User: This antibody Fv is designed against Csm2, a CRISPR system Cms protein from Bacillaceae. How does it sit?

Target: MEIKTYLNTGYFDESGNYKREIYIDWAKAIASKLKQDKMTSASIRRFYGRVRALSTMFRDEETFQRNKHELQKLIPLVYYSLQRDQANVPESFKDFLEVNVRLAEQSLKDFKAFVDHFQSVVAFFPKEDQKGRN

Starting design: VH: DVQLKQSGSSLVQPSQSLSVTCTVSGFSLTSDSVHWVRQSPGKGLEWLGVIFANGKTAYNAAFISRLSITKDNSKSQVFFKMNSLQARDTAIYYCAREALFEFDVQYMDYWGQGTSVTVSS VL: DIQVTQTPSSLSASLGGKVTITCKTSQDVFEFFAWYQHKPGKGPRLLIHYASNLAPGIPSRFSGSGSGRDYSFSISNLEPEDIATYYCLQNLLPLTFGGGTKLEIK

Expert: Every structure and binding outcome here is predicted from a model, not measured. Numbering runs sequentially along each chain.

The Fv covers a helical surface and an adjoining loop. Light-chain F32 lies against target P76, L77 and Y80, while light-chain N91 hydrogen-bonds to target Y80 and R84. Heavy-chain E98 and D104 and light-chain E31 form salt bridges with target R84, R46 and K73, respectively. CDR-H1 and CDR-H2 reach the target's loop at D85 and Q86.

User: What happens with heavy-chain D32Y/V105P and light-chain L93K?

Expert: The design ranks far lower, so the start remains the baseline. Originally, heavy-chain D32 hydrogen-bonds to target Q86, heavy-chain V105 rests on target Y80, and light-chain L93 meets target Q83 and R84. The variant cannot be placed reliably. Proline might distort CDR-H3, or lysine might repel target R84.

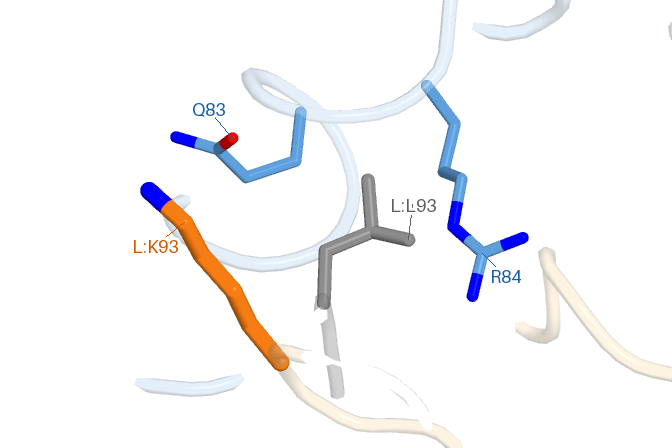
Light-chain L93K is overlaid on the baseline pose near target Q83 and R84, with the old side chain gray, the new orange and target residues blue. Here and below, any dashes link polar atoms that lie close in one sampled model; the text goes by what most predictions agree on, which may be fewer bonds.

User: And heavy-chain S31Y/N54S with light-chain L93I?

Expert: This comes out ahead in the prediction and becomes the baseline. Light-chain I93 keeps leucine's contacts and adds a backbone hydrogen bond with target Q83. Heavy-chain S54 still hydrogen-bonds to target D85, while heavy-chain Y31 trades a backbone bond with target Q86 for a faint touch on R133. The added bond may help, but no substitution is isolated.

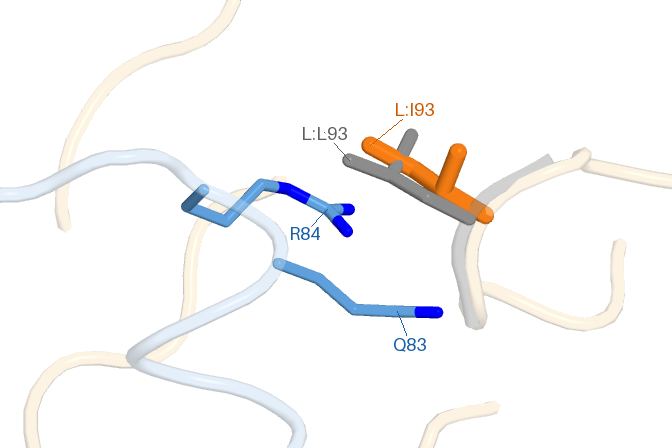
Light-chain L93I appears beside target Q83 and R84.

User: What does light-chain N91D do alone?

Expert: It is predicted to be advantageous and is kept. Aspartate preserves this CDR-L3 position's hydrogen bonds with target Y80 and R84, adding packing against the former and a salt bridge with the latter. It probably suits the site by offering arginine a negative charge in nearly the same shape as asparagine.

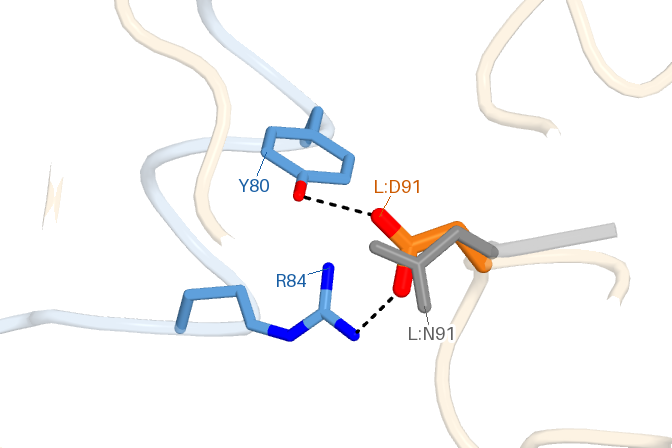
Light-chain N91D is shown with target Y80 and R84.

User: How about heavy-chain F52G/L100I/F103Y?

Expert: These are predicted to be tolerated, ranking about level, and the baseline stays. Removing the heavy-chain F52 ring loses its contact with target R84. Heavy-chain I100 keeps target R46 and adds Q86, while heavy-chain Y103 leans on target R50 in place of a backbone hydrogen bond. Gains and losses may cancel.

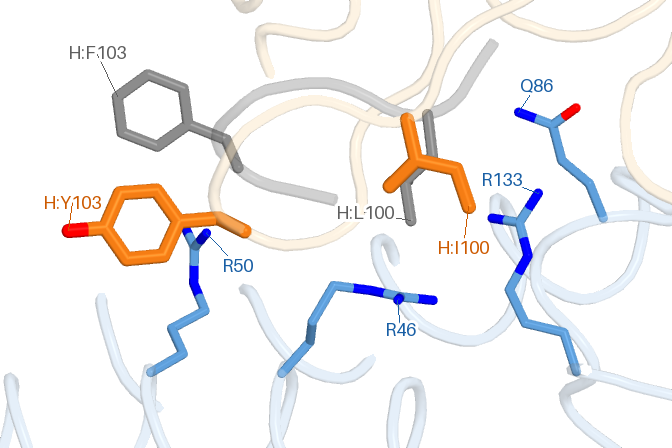
Heavy-chain L100I/F103Y appears with target R46, R50, Q86 and R133.

User: And heavy-chain V105T with light-chain N53H?

Expert: The pair ranks higher and carries forward. Threonine, branched like valine but more polar, keeps the CDR-H3 contact with target Y80. Light-chain position 53 has no lasting target contact before or after, so the contacts leave the gain unexplained.

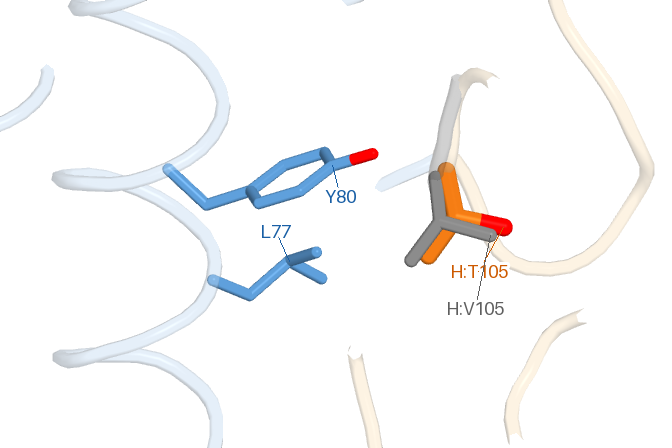
Heavy-chain V105T is drawn with target L77 and Y80.

User: What about heavy-chain Y31S/D32H/D104G?

Expert: The ranking is about unchanged, and the baseline holds. Heavy-chain D104 gives up its salt bridge with target R46 and its packing against L77, leaving glycine with only glancing contacts. Both new CDR-H1 residues merely brush target Q86. That bridge seems dispensable, unless the other substitutions compensate.

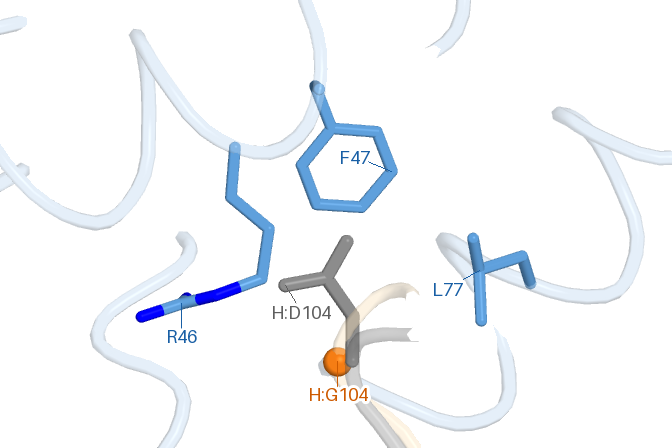
Heavy-chain D104G appears with target R46, F47 and L77.

User: How does heavy-chain F52L/T105S fare?

Expert: It comes out behind in the prediction and is dropped. Leucine lies against target D85, whereas phenylalanine meets R84. Serine lacks threonine's methyl group and only grazes target Y80. Reduced packing at either site could explain the decline.

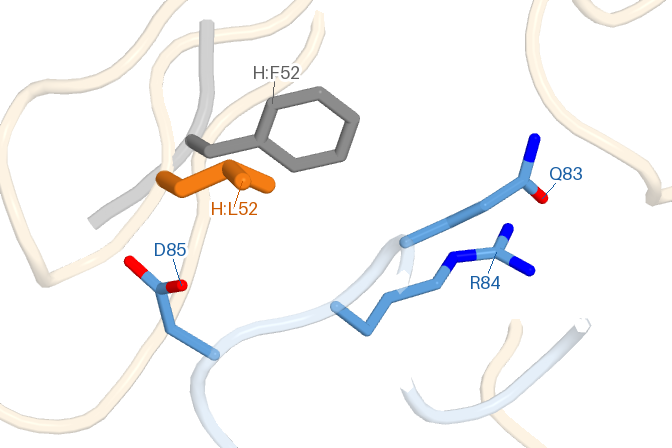
Heavy-chain F52L is shown with target Q83, R84 and D85.

User: And light-chain F32Y/L95Y?

Expert: This is predicted to be severely damaging and is not kept. The Fv binds in a different modeled pose, where light-chain Y32 meets target R46 and L77 instead of P76, L77 and Y80. Light-chain position 95 loses its faint contact with target R84. Either tyrosine may be too bulky or polar for the original arrangement.

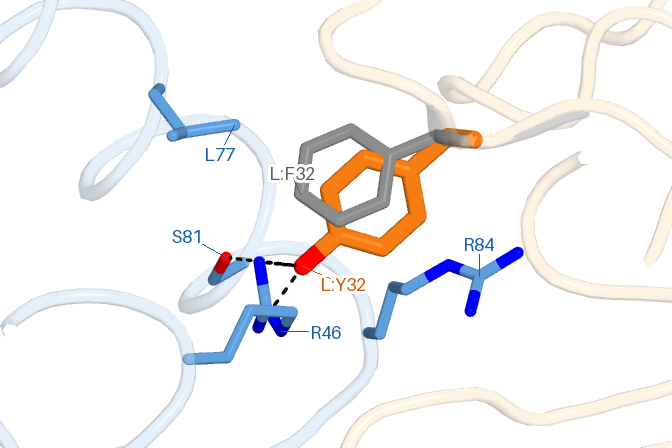
Light-chain F32Y appears with target R46, L77, S81 and R84, the old binder overlaid on the new pose.

User: What about heavy-chain F103Y/D104E with light-chain F30L?

Expert: That ranks lower, leaving the baseline in place. Heavy-chain E104 retains the salt bridge with target R46, and light-chain L30 still covers target P76. However, heavy-chain position 103 loses its backbone bond with target R50, and light-chain L92 leaves target Y80. Heavy-chain F103Y also occurs in a tolerated design, so blame is uncertain.

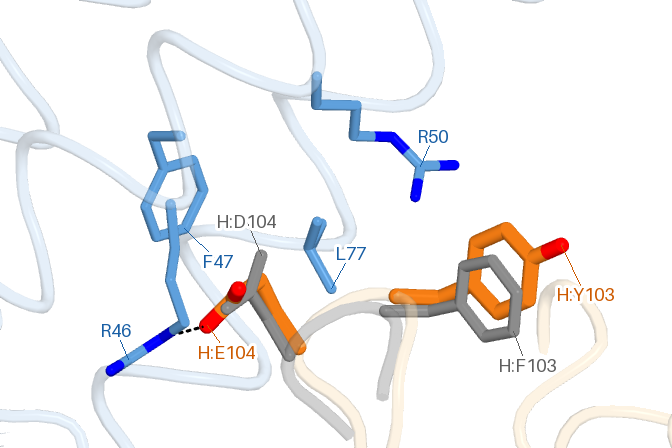
Heavy-chain F103Y/D104E is drawn with target R46, F47, R50 and L77.

User: What does light-chain L95D do alone?

Expert: It is predicted to be damaging and is discarded. Leucine only skims target R84, and aspartate forms no steady contact there. Light-chain D91 and L92 also lose their packing against target Y80, suggesting that leucine supports the shape of CDR-L3. An acid near an arginine does not guarantee a salt bridge.

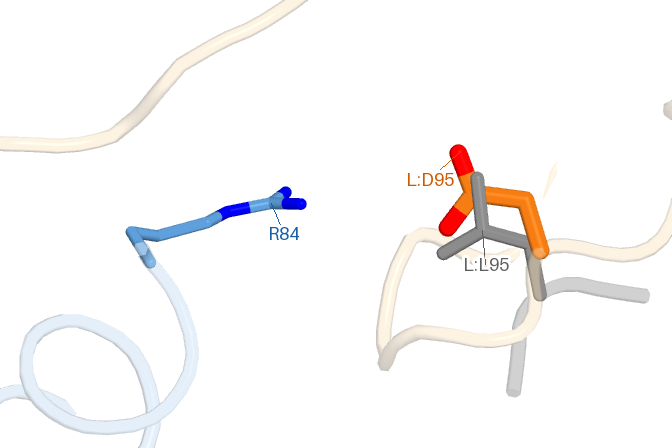
Light-chain L95D appears with target R84.

User: And heavy-chain K56N/L100W with light-chain D91W/L95R?

Expert: The design ranks lower and is set aside. The pose changes, with heavy-chain N56 brushing target Y80 and R84 and the other new residues making no steady contact. Tryptophan cannot reproduce the salt bridge from light-chain D91 to target R84, and the hydrogen bonds vanish too, a plausible cause among several.

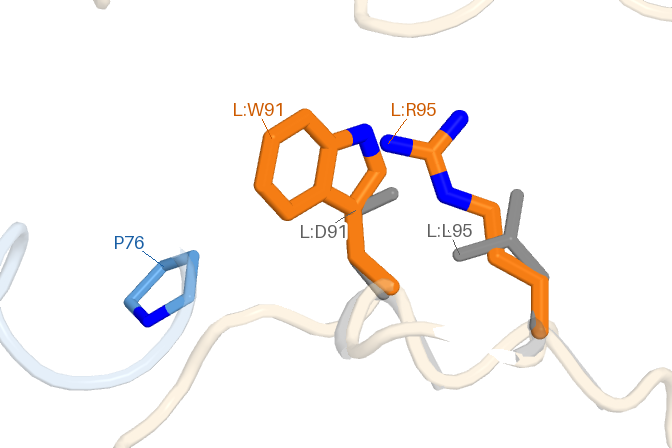
Light-chain D91W/L95R is shown with target P76, the old binder overlaid on the new pose.

User: How about heavy-chain S28N/D32H/Q106K with light-chain F30H?

Expert: This ranks higher and becomes the baseline. Heavy-chain K106 keeps the backbone bond with target Y80 but moves from R84 to a salt bridge with D85. Heavy-chain F101 gains contact with target R46 and D85, although heavy-chain F52 and E98 lose packing against target R84. Light-chain H30 stays on target P76, and neither CDR-H1 substitution makes steady contact. The new charge pair is a likely, unproven contributor.

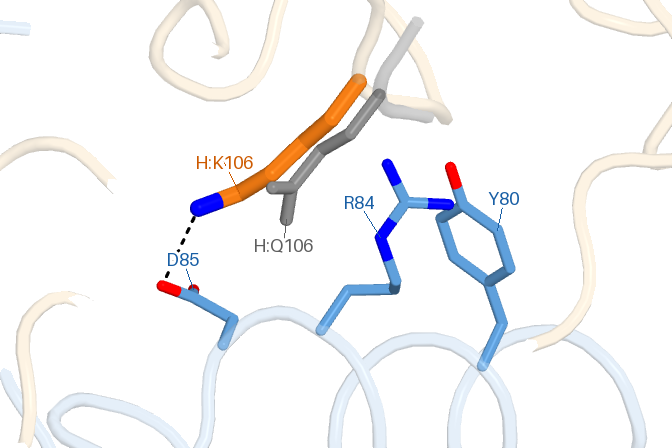
Heavy-chain Q106K appears with target Y80, R84 and D85.

User: And heavy-chain E102D/D104G with light-chain F33L?

Expert: The combination comes out ahead in the prediction and is kept. Heavy-chain D104, by now paired with target R50, becomes a glycine that just grazes target L77 and Y80, while heavy-chain F103 settles against target R50. The other substituted positions have no steady target contact. Glycine may let CDR-H3 relax, but its earlier design ranks level, so context or the accompanying substitutions may matter.

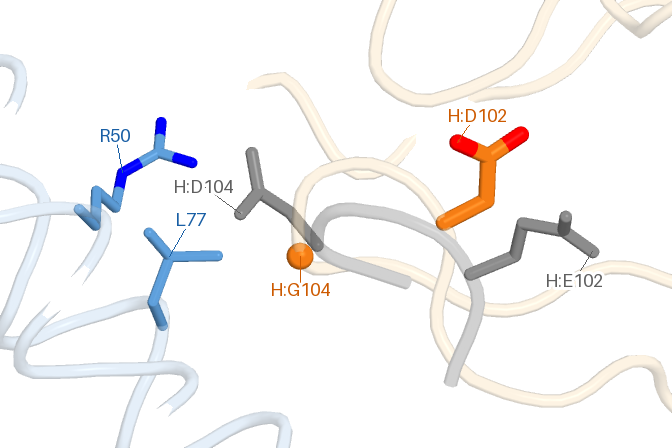
Heavy-chain E102D/D104G is drawn with target R50 and L77.

User: What about heavy-chain G104Q/K106R with light-chain D91E/I93L?

Expert: It falls far behind in the prediction, and the baseline stands. No dependable pose emerges, so the new contacts are unknown. Heavy-chain K106 and light-chain D91 bridge to target D85 and R84 in the baseline, and their longer replacements may fit poorly despite keeping the charges. The other substitutions could also contribute.

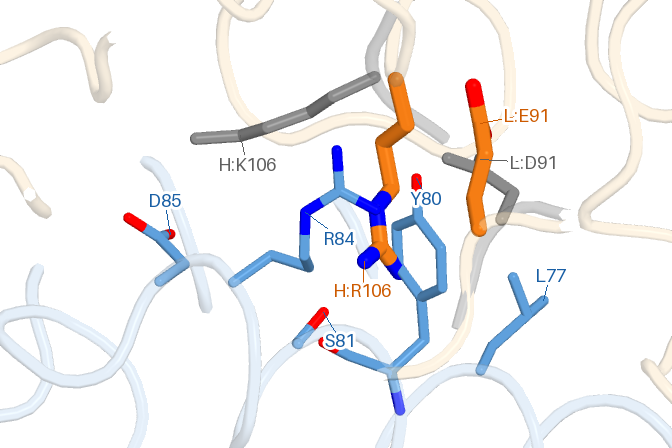
Heavy-chain K106R and light-chain D91E are overlaid on the baseline pose with target L77, Y80, S81, R84 and D85.

User: And heavy-chain K56N/F101L/K106G with light-chain E31M?

Expert: This ranks far lower and is dropped. The pose shifts, and heavy-chain L101 loses the ring's contacts with target R46, Y80, S81 and D85. Heavy-chain G106 keeps the backbone bond with target Y80 but cannot bridge to D85, and light-chain M31 loses the bridge to target K73. Heavy-chain position 56 stays peripheral. These losses probably add up.

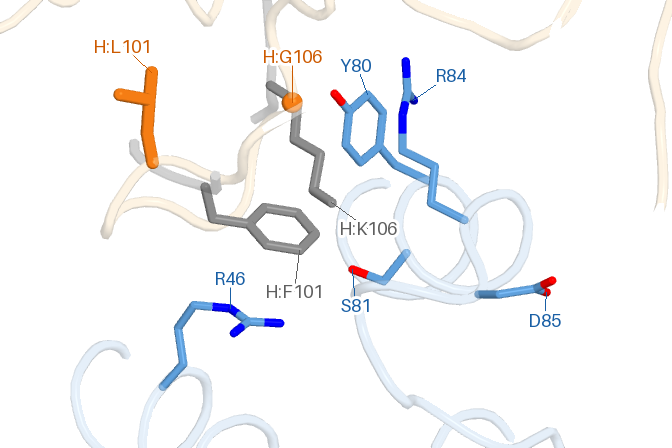
Heavy-chain F101L/K106G appears with target R46, Y80, S81, R84 and D85.

User: Which design is best overall?

Expert: The best carries heavy-chain S28N/S31Y/D32H/N54S/E102D/D104G/V105T/Q106K and light-chain F30H/F33L/N53H/N91D/L93I. It ranks far above the start, with a confidently predicted interface.

Final design: VH: DVQLKQSGSSLVQPSQSLSVTCTVSGFNLTYHSVHWVRQSPGKGLEWLGVIFASGKTAYNAAFISRLSITKDNSKSQVFFKMNSLQARDTAIYYCAREALFDFGTKYMDYWGQGTSVTVSS VL: DIQVTQTPSSLSASLGGKVTITCKTSQDVHEFLAWYQHKPGKGPRLLIHYASHLAPGIPSRFSGSGSGRDYSFSISNLEPEDIATYYCLQDLIPLTFGGGTKLEIK

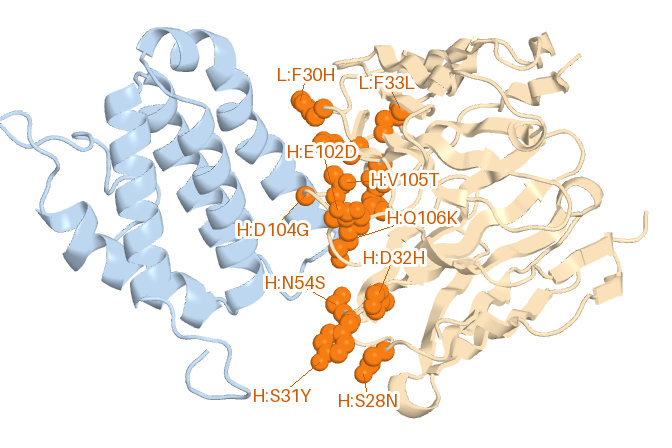
The final complex shows the target in pale blue, the binder in pale orange and side chains differing from the start as orange spheres.

User: What does this target want from a binder?

Expert: The predictions favor packing around target Y80, flanked by matched charges. Light-chain D91 facing target R84 has the clearest support. Heavy-chain E98 also pairs with target R84, heavy-chain K106 with target D85, and light-chain E31 with target K73. Aromatic light-chain F32 and heavy-chain F101 surround target Y80 alongside branched heavy-chain T105, while light-chain I93 and heavy-chain F52 provide nonpolar cover for target R84. Heavy-chain position 104 needs no acid.

The predictions disfavor aspartate in place of light-chain L95. Less certainly, because those substitutions come in groups, they also disfavor lengthening or removing the charged side chains at light-chain 91 and heavy-chain 106, trimming the packing around target Y80, and putting tyrosines at light-chain 32 and 95.